The site on this putative transcriptional regulator from Clostridium is chemically awkward. Its helices and short loop set acidic and basic side chains next to one another, among amides and a few nonpolar patches, so a binder must replace the water it displaces without bringing like charges together. Every structure and every change in binding here comes from computation, not measurement.

Target: MIEIKLQNILNREERSLNWVSIKTGIAYSTLHKLNNNNTTSISFNTLDALCKLFKCKLTDIIDFVDEEKR

Starting antibody Fv: VH: EVHLQQSGPELVKPGASVKMSCKTSGYTFTYYIMHWMKQSHGKSLEWIGGIYPGNGDITYNQKFKVRATLTVGRSSSTAYMDLRSLTSEDSAVYYCVRSSFQNDRLQRVWGAGTTVTVSS VL: DIVLTQSPGSLTVSLGQRATISCRASESVDSDGEINLHWYQQKPGQSPKLLIYRASNLAFGIPARFNGSGSGTDFALTINPVEADDVATYFCQQRDDYLWTFGGGTKLEIK

Predicted starting complex, target first:
């Protein structure tokens, strides 16, 4: 299953979704949907902006979760 | 109920190493960063570093990076800190602290601390 | 490193009075209105407890007589009214970047 891991980054950085919206220009509603796994897609532009902001790897944002761990 | 159980006090000689533990319960260990703090007697706190048990990522305070090693045991839900080459200046209480930041609400849960005394 | 300077180092107040503790940062801890400056209470022999996060928000279970204020570099913790249970040392802490730093602490005593 594909999992969005944005909340792990927010926990690590202790930053709100609103702060991320301001820093990246991504709409808050888009970030909120991503953070709640309420989307079926994510753009390359969104992935790029998040990785640049947090200086992280792509797999820190989106990952394939082995069902064995669930 | 989130609980952090820290290992017991350590009395050691200069030049020794200690490894202390922080056993966790009441939450999903791999979802939250574990931080480590030092508090010398009668003084303020110093941040040593933090480890994310989910992927093993570590951030150190540069002051401690050479002598401190943070690890986790995922199956035991336990965080560890190894301190090497101890001096009298390392005599302190060491805390583990679990941080969470969900729904824009900060929570920190502190262990009771591990007292390290370096004699000499 | 961002240095936090607390004042006073200690204070003594009467029960029911107001206590105010100051924390000054060597550089701004405000990033686009998001202030990662926090306040802790530490009673003798205990670990610290989070009181106020992000300058002005009460942590879980903290009574409303604790109040945080300030922005930029100048912050304050106010306790009003002071109760006997408030005898402790208070620390401010920042993590505007990844590096945590703490103030030197302020010891509150009741006369």
């Amino acid at each position: 299953m594909i999992e969005i891991k944005l909340q792990n980054i927010l926990n690590r950085e202790e930053r709100s979704l609103n702060w991320v919206s301001i820093k990246t220009g991504i709409a808050y509603s888009t970030l909120h949907k991503l953070n709640n796994n309420n989307t079926t897609s994510i753009s390359f532009n969104t992935l790029d902006a998040l990785c640049k902001l947090f200086k992280c790897k792509l797999t820190d944002i989106i990952d394939f979760v082995d069902e064995e761990k669930r | 109920e989130v609980h952090l159980q820290q290992s017991g006090p350590e009395l050691v000689k200069p030049g020794a190493s200690v490894k202390m533990s922080c056993k966790t319960s009441g939450y999903t260990f791999t979802y939250y960063i574990m931080h480590w703090m030092k508090q010398s007697h009668g003084k303020s706190l110093e941040w040593i570093g933090g480890i994310y048990p989910g992927n093993g990522d570590i951030t150190y305070n540069q002051k401690f990076k050479v002598r401190a090693t943070l690890t986790v045991g995922r199956s035991s839900s336990t965080a560890y800190m190894d301190l090497r080459s101890l001096t009298s200046e390392d005599s302190a209480v060491y805390y583990c602290v679990r941080s969470s930041f969900q729904n824009d609400r900060l929570q920190r849960v502190w262990g009771a601390g591990t007292t390290v005394t370096v004699s000499s | 490193d961002i240095v936090l300077t607390q004042s006073p180092g200690s204070l003594t107040v009467s029960l029911g009075q107001r206590a105010t503790i100051s924390c000054r940062a060597s550089e701004s801890v405000d990033s686009d209105g998001e202030i990662n400056l926090h306040w802790y209470q530490q009673k003798p022999g205990q670990s610290p407890k989070l009181l106020i996060y992000r300058a002005s928000n009460l942590a879980f279970g903290i009574p409303a007589r604790f109040n945080g204020s300030g922005s930029g570099t100048d912050f304050a913790l106010t306790i009003n009214p002071v109760e006997a249970d408030d005898v402790a040392t208070y620390f401010c802490q920042q993590r505007d970047d990844y590096l945590w730093t703490f103030g030197g602490g302020t010891k509150l005593e009741i006369k």

H: and L: mark the antibody's heavy and light chains, and unprefixed residues belong to the target. Numbering runs sequentially along each chain. Each round is compared with the parent sequence, the best design up to that point.

The first round makes the swap L:R54->F in CDR-L2, and the predicted affinity is unaltered. The arginine hydrogen-bonds to the E14 backbone, whereas phenylalanine only grazes that residue. L:N36 also loses its bond there, while L:Y98 engages E13 and may compensate. The parent stays.

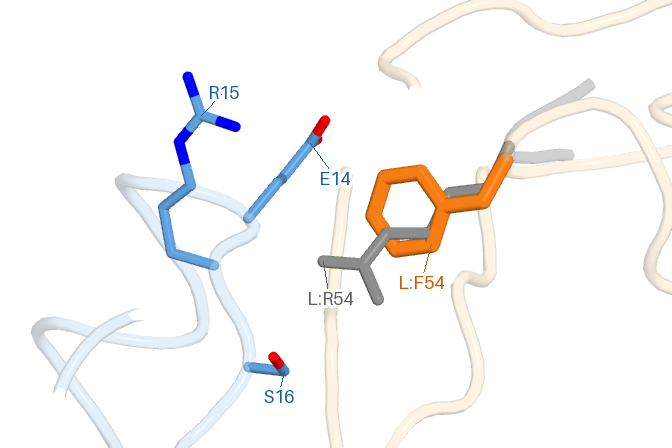
L:R54->F beside E14, R15 and S16, with the old side chain gray, the new one orange and target residues blue. Only one of the repeated predictions is pictured each time, with dashes for its possible hydrogen bonds; the discussion ignores those that don't recur across predictions.

The consequence of H:D104->R in CDR-H3 is weakened binding in the model. Both side chains lie at the fringe near S16, but with arginine, H:F101 loses its backbone bonds to Q7 and N11, and H:Q102 leaves Q7. The larger, oppositely charged residue probably disturbs the loop.

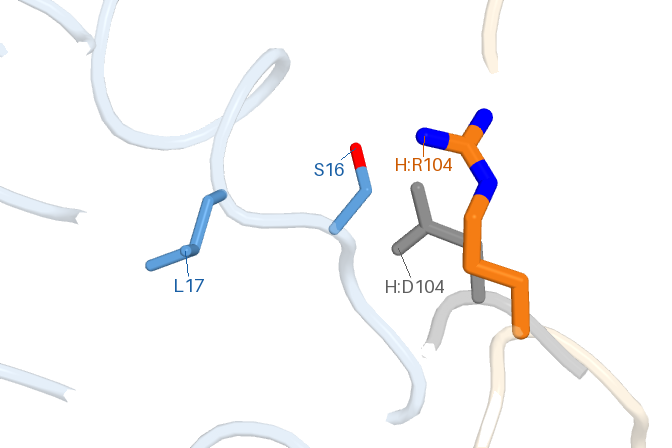
H:D104->R near S16 and L17.

The binder bearing H:F101->L + L:R95->P + L:D96->L is predicted to underperform the parent. Leucine keeps the phenylalanine's contacts, but the CDR-L3 swaps remove the salt bridges from L:R95 to E14 and L:D96 to R15, and the pose shifts. Lost charge pairing is a plausible cause, though no swap is isolated.

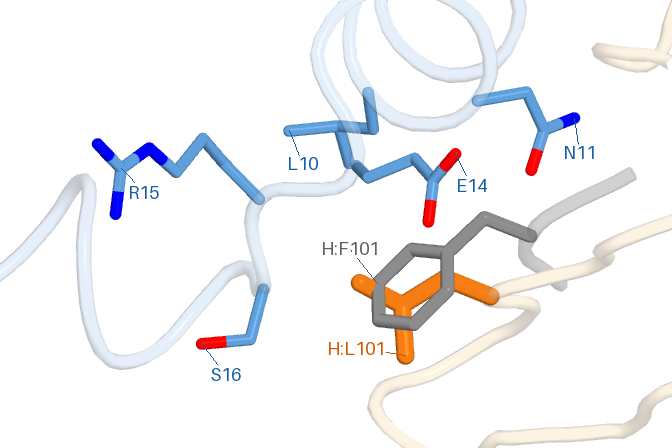
H:F101->L among L10, N11, E14, R15 and S16.

With L:E34->Y in CDR-L1, the modelled complex holds together less tightly than the parent's. Glutamate pairs with R15 and hydrogen-bonds to S16. Tyrosine still packs on R15 and W19 and reaches the E14 backbone, but that apparently cannot replace the carboxylate's interactions.

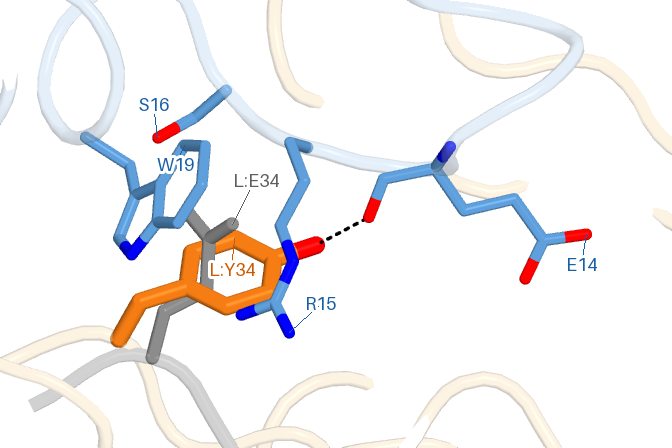
L:E34->Y against E14, R15, S16 and W19.

In the H:L106->Y + L:S31->D + L:R54->H variant, predicted binding is weaker than in the parent. The tyrosine adds a hydrogen bond to E14, and the aspartate gains salt bridges to R15 and K23. Meanwhile the histidine gives up the arginine's bond to the E14 backbone, and H:F101 stops packing on E14. Attractive new pairs evidently do not guarantee a net gain.

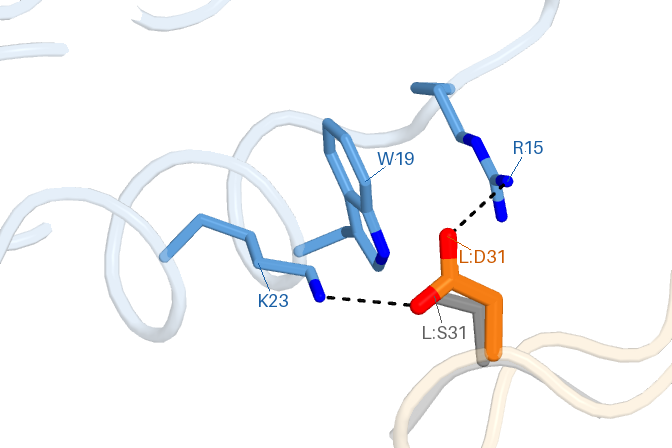
L:S31->D with R15, W19 and K23.

For H:Q102->I in CDR-H3, the computed affinity is improved. Glutamine packs on Q7, yet isoleucine only brushes Q7 and N11, so direct contact does not explain it. The pose shifts: H:H35 bonds to E14, the H:N103 backbone bonds to Q7, H:Y52 moves from N8 to R12, and H:D57 leaves the like-charged D60. The benefit probably lies in this reseating, and the variant becomes the parent.

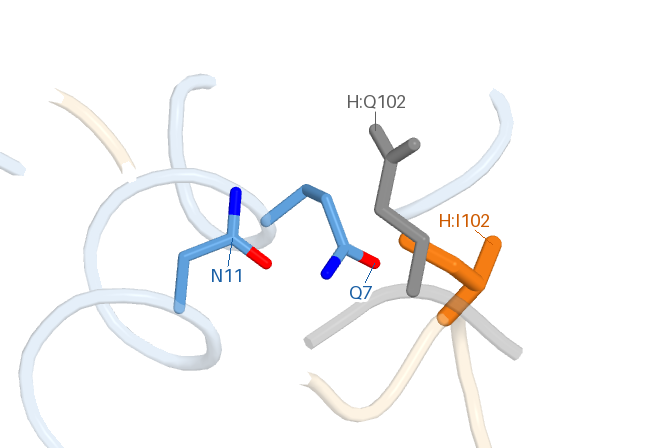
H:Q102->I beside Q7 and N11.

H:Y31->D + H:I33->Y + H:F101->W is predicted to weaken binding. In CDR-H1, aspartate loses the old tyrosine's light touch on the target, while the new tyrosine extends from R12 to N11. Tryptophan bonds to the R15 backbone, but the link to Q7 goes. The pose moves and H:H35 releases E14, perhaps because the larger rings crowd the site.

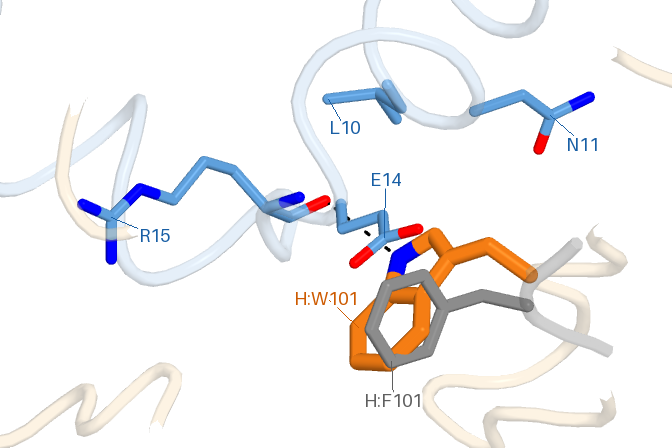
H:F101->W with L10, N11, E14 and R15, the old binder overlaid on the new pose.

The binder bearing L:R95->K performs like the parent in the prediction. In this pose the arginine packs on E14 and bonds to its backbone, but sits close to the positive R15. Lysine makes a salt bridge to E14 instead, seemingly an even trade, and arginine is retained.

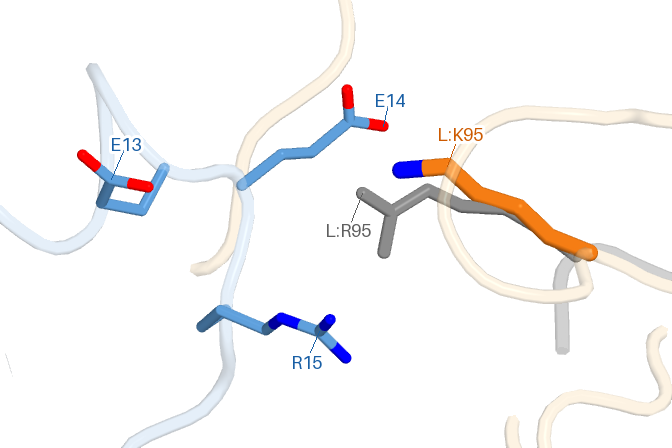
L:R95->K near E13, E14 and R15.

The H:Y31->L variant is expected to bind more tightly than the parent. Tyrosine scarcely reaches N11 and R12, whereas leucine packs on N8. A compact aliphatic side chain seems to fit this helix face better, and the swap is carried forward.

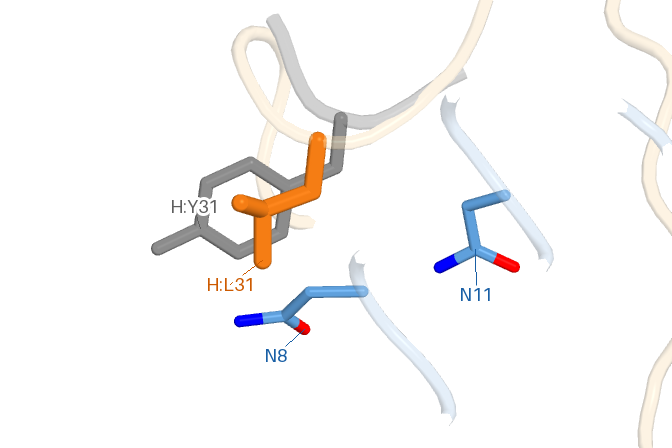
H:Y31->L beside N8 and N11.

With H:L106->V in CDR-H3, the modelled hold on the target is weaker than the parent's. Leucine only skims E14, and the shorter valine makes no lasting contact. More tellingly, H:N103 loses its backbone pairing and packing with L17, which suggests that the leucine helps position the loop.

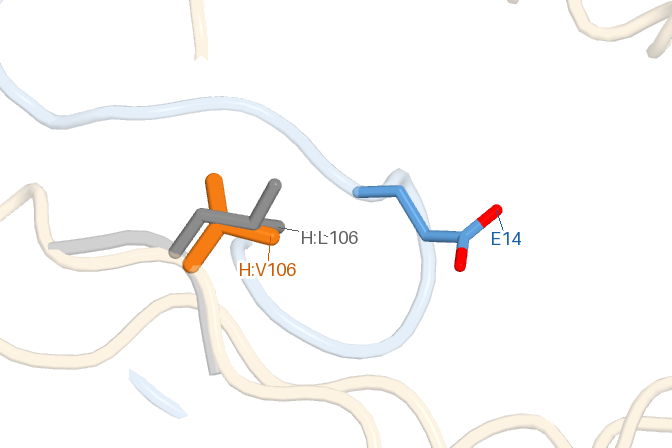
H:L106->V near E14.

Predicted affinity for H:S99->D + H:F101->Y + L:G33->I is unaltered. Aspartate replaces a hydrogen bond to E14 with a like-charge encounter, and tyrosine keeps the phenylalanine's contacts. Isoleucine packs on W19, I22 and K23, where glycine offered almost nothing. Salt bridges to E14 and R15 change hands. Gains and losses may cancel, and the parent stands.

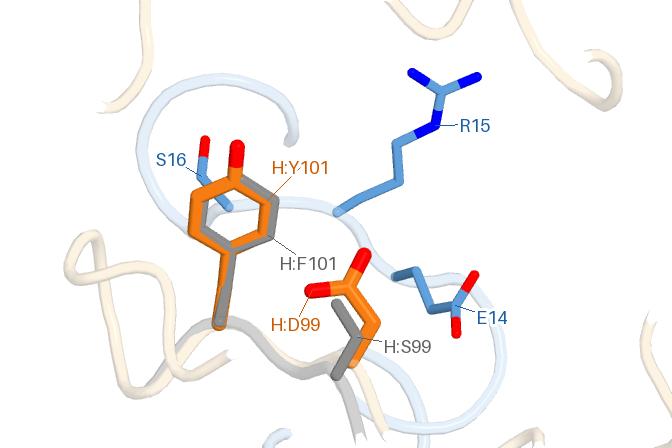
H:F101->Y and H:S99->D with E14, R15 and S16.

Made alone, H:F101->Y weakens computed binding. Either ring packs on E14, R15 and S16, with a backbone bond to Q7, so the hydroxyl finds no new target partner. H:N103, however, loses Q7 and L17. The cost seems to arise along the loop, and may therefore depend on the surrounding sequence.

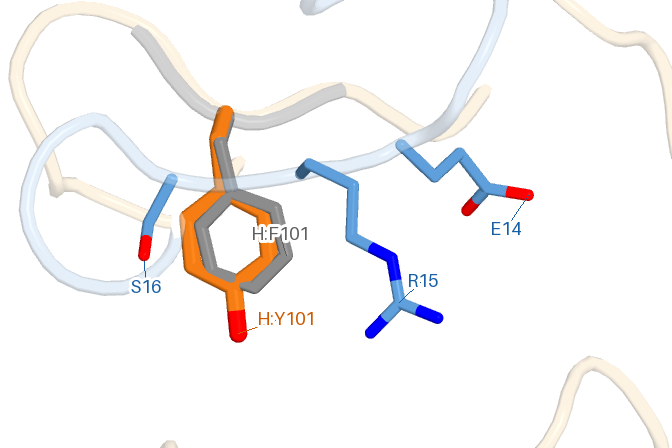
H:F101->Y against E14, R15 and S16.

The binder bearing only L:G33->I is predicted to match the parent. The CDR-L1 isoleucine again covers W19, I22 and K23, and L:R95 pairs with E14. But H:S99 and H:R108 lose E14, and the L:D32 backbone loses W19, which may offset the added packing. The swap is not adopted.

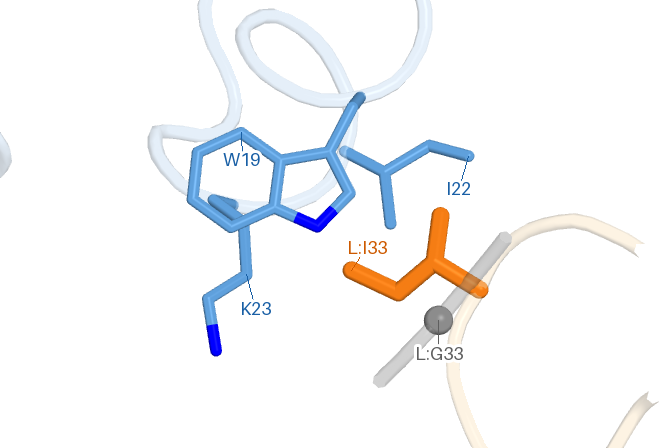
L:G33->I beside W19, I22 and K23.

The H:Y52->M + L:D97->I + L:Y98->D variant binds far less tightly than the parent in the model. Methionine abandons the CDR-H2 ring's packing on R12. In CDR-L3, isoleucine gains contact with E13, while aspartate loses the tyrosine's faint touch on E13 and R15. The pose shifts, H:H35 and H:S99 release E14, and H:D57 returns toward D60, undoing part of the earlier reseating. Blame cannot be divided among the swaps.

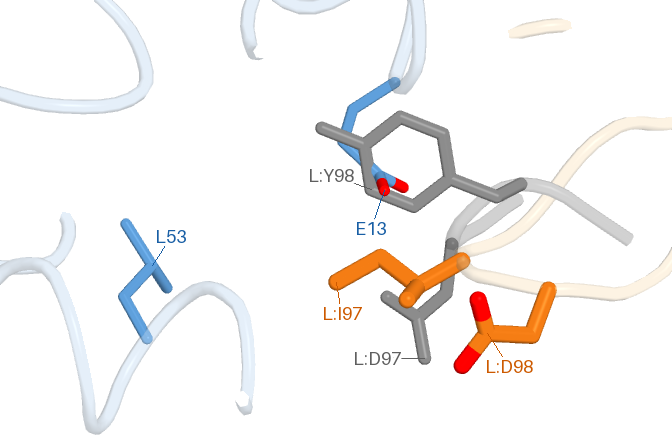
L:Y98->D and L:D97->I with the target's E13 and L53, the old binder overlaid on the new pose.

In the H:Y52->E + H:F101->Q + L:E34->Y variant, predicted binding is far weaker than in the parent. Glutamate gains a salt bridge to R12 and glutamine bonds to the R15 backbone, but the packing of both rings is gone. The light-chain tyrosine trades bonds with S16 and N18 for packing and a bond to the E14 backbone. H:H35 and H:N103 also lose bonds. New polar contacts appear a poor substitute, although only L:E34->Y has been tested alone, in an earlier parent.

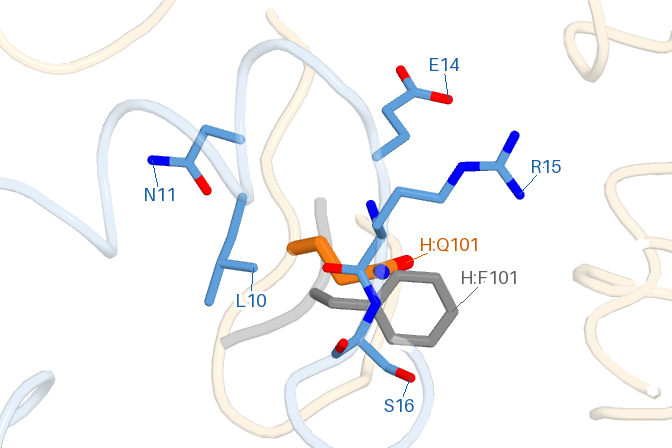
H:F101->Q among L10, N11, E14, R15 and S16.

For H:I33->V + H:F101->Y + L:G33->I, the predicted affinity is improved. Valine keeps R12 and adds E14, tyrosine preserves the ring's contacts, and the light-chain isoleucine packs on W19. L:R95 and L:D97 form salt bridges to E14 and R15, while H:S99 and H:R108 release E14. Neither H:F101->Y nor L:G33->I helps alone, and together with H:S99->D they only break even. Valine may make room for them, but it is never tested alone, so the credit goes to the combination. All three are kept.

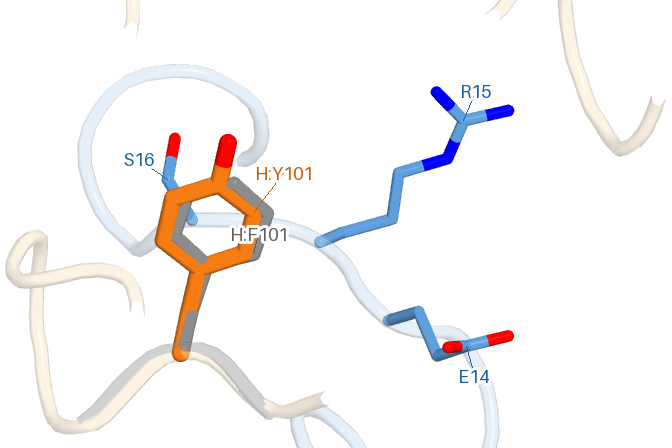
H:F101->Y over E14, R15 and S16.

The best design overall carries H:Y31->L + H:I33->V + H:F101->Y + H:Q102->I + L:G33->I. It is predicted to bind far better than the start, with a confidently modelled interface.

Final sequence: VH: EVHLQQSGPELVKPGASVKMSCKTSGYTFTLYVMHWMKQSHGKSLEWIGGIYPGNGDITYNQKFKVRATLTVGRSSSTAYMDLRSLTSEDSAVYYCVRSSYINDRLQRVWGAGTTVTVSS VL: DIVLTQSPGSLTVSLGQRATISCRASESVDSDIEINLHWYQQKPGQSPKLLIYRASNLAFGIPARFNGSGSGTDFALTINPVEADDVATYFCQQRDDYLWTFGGGTKLEIK

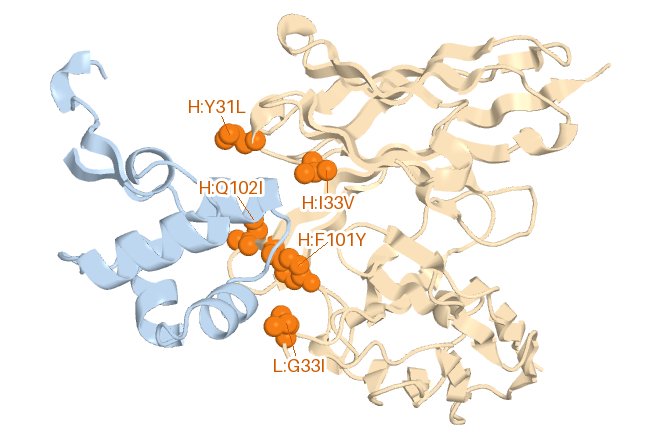
The final complex, with the target pale blue, the binder pale orange and side chains that differ from the start as orange spheres.

The predictions favor a binder that surrounds the E14–S16 loop. E14 takes a hydrogen bond from H:H35 and a positive partner at L:95, where arginine and lysine do comparably, while R15 pairs with the acidic L:D97. A ring at H:101 lies across the loop: phenylalanine, or tyrosine in the right company. On the neighboring helix, the models favor compact aliphatic residues at H:31 against N8 and H:33 against R12, with H:Y32 on N11 and H:Y52 on R12. Isoleucine at H:102 appears to help through the pose. H:N103 and H:D104 supply polar bonds around L17, N18 and Y28. On the light-chain side, L:E34 provides a carboxylate for S16 and N18, and L:I33 packs on W19.

The same predictions argue against arginine at H:104, valine at H:106, tyrosine at L:34 and tyrosine introduced alone at H:101. More tentatively, since these swaps come in groups, they discourage removing the H:52 ring, stripping the CDR-L3 charges or enlarging H:33 and H:101 together. A new salt bridge counts for little in these models when the existing packing and hydrogen bonds give way.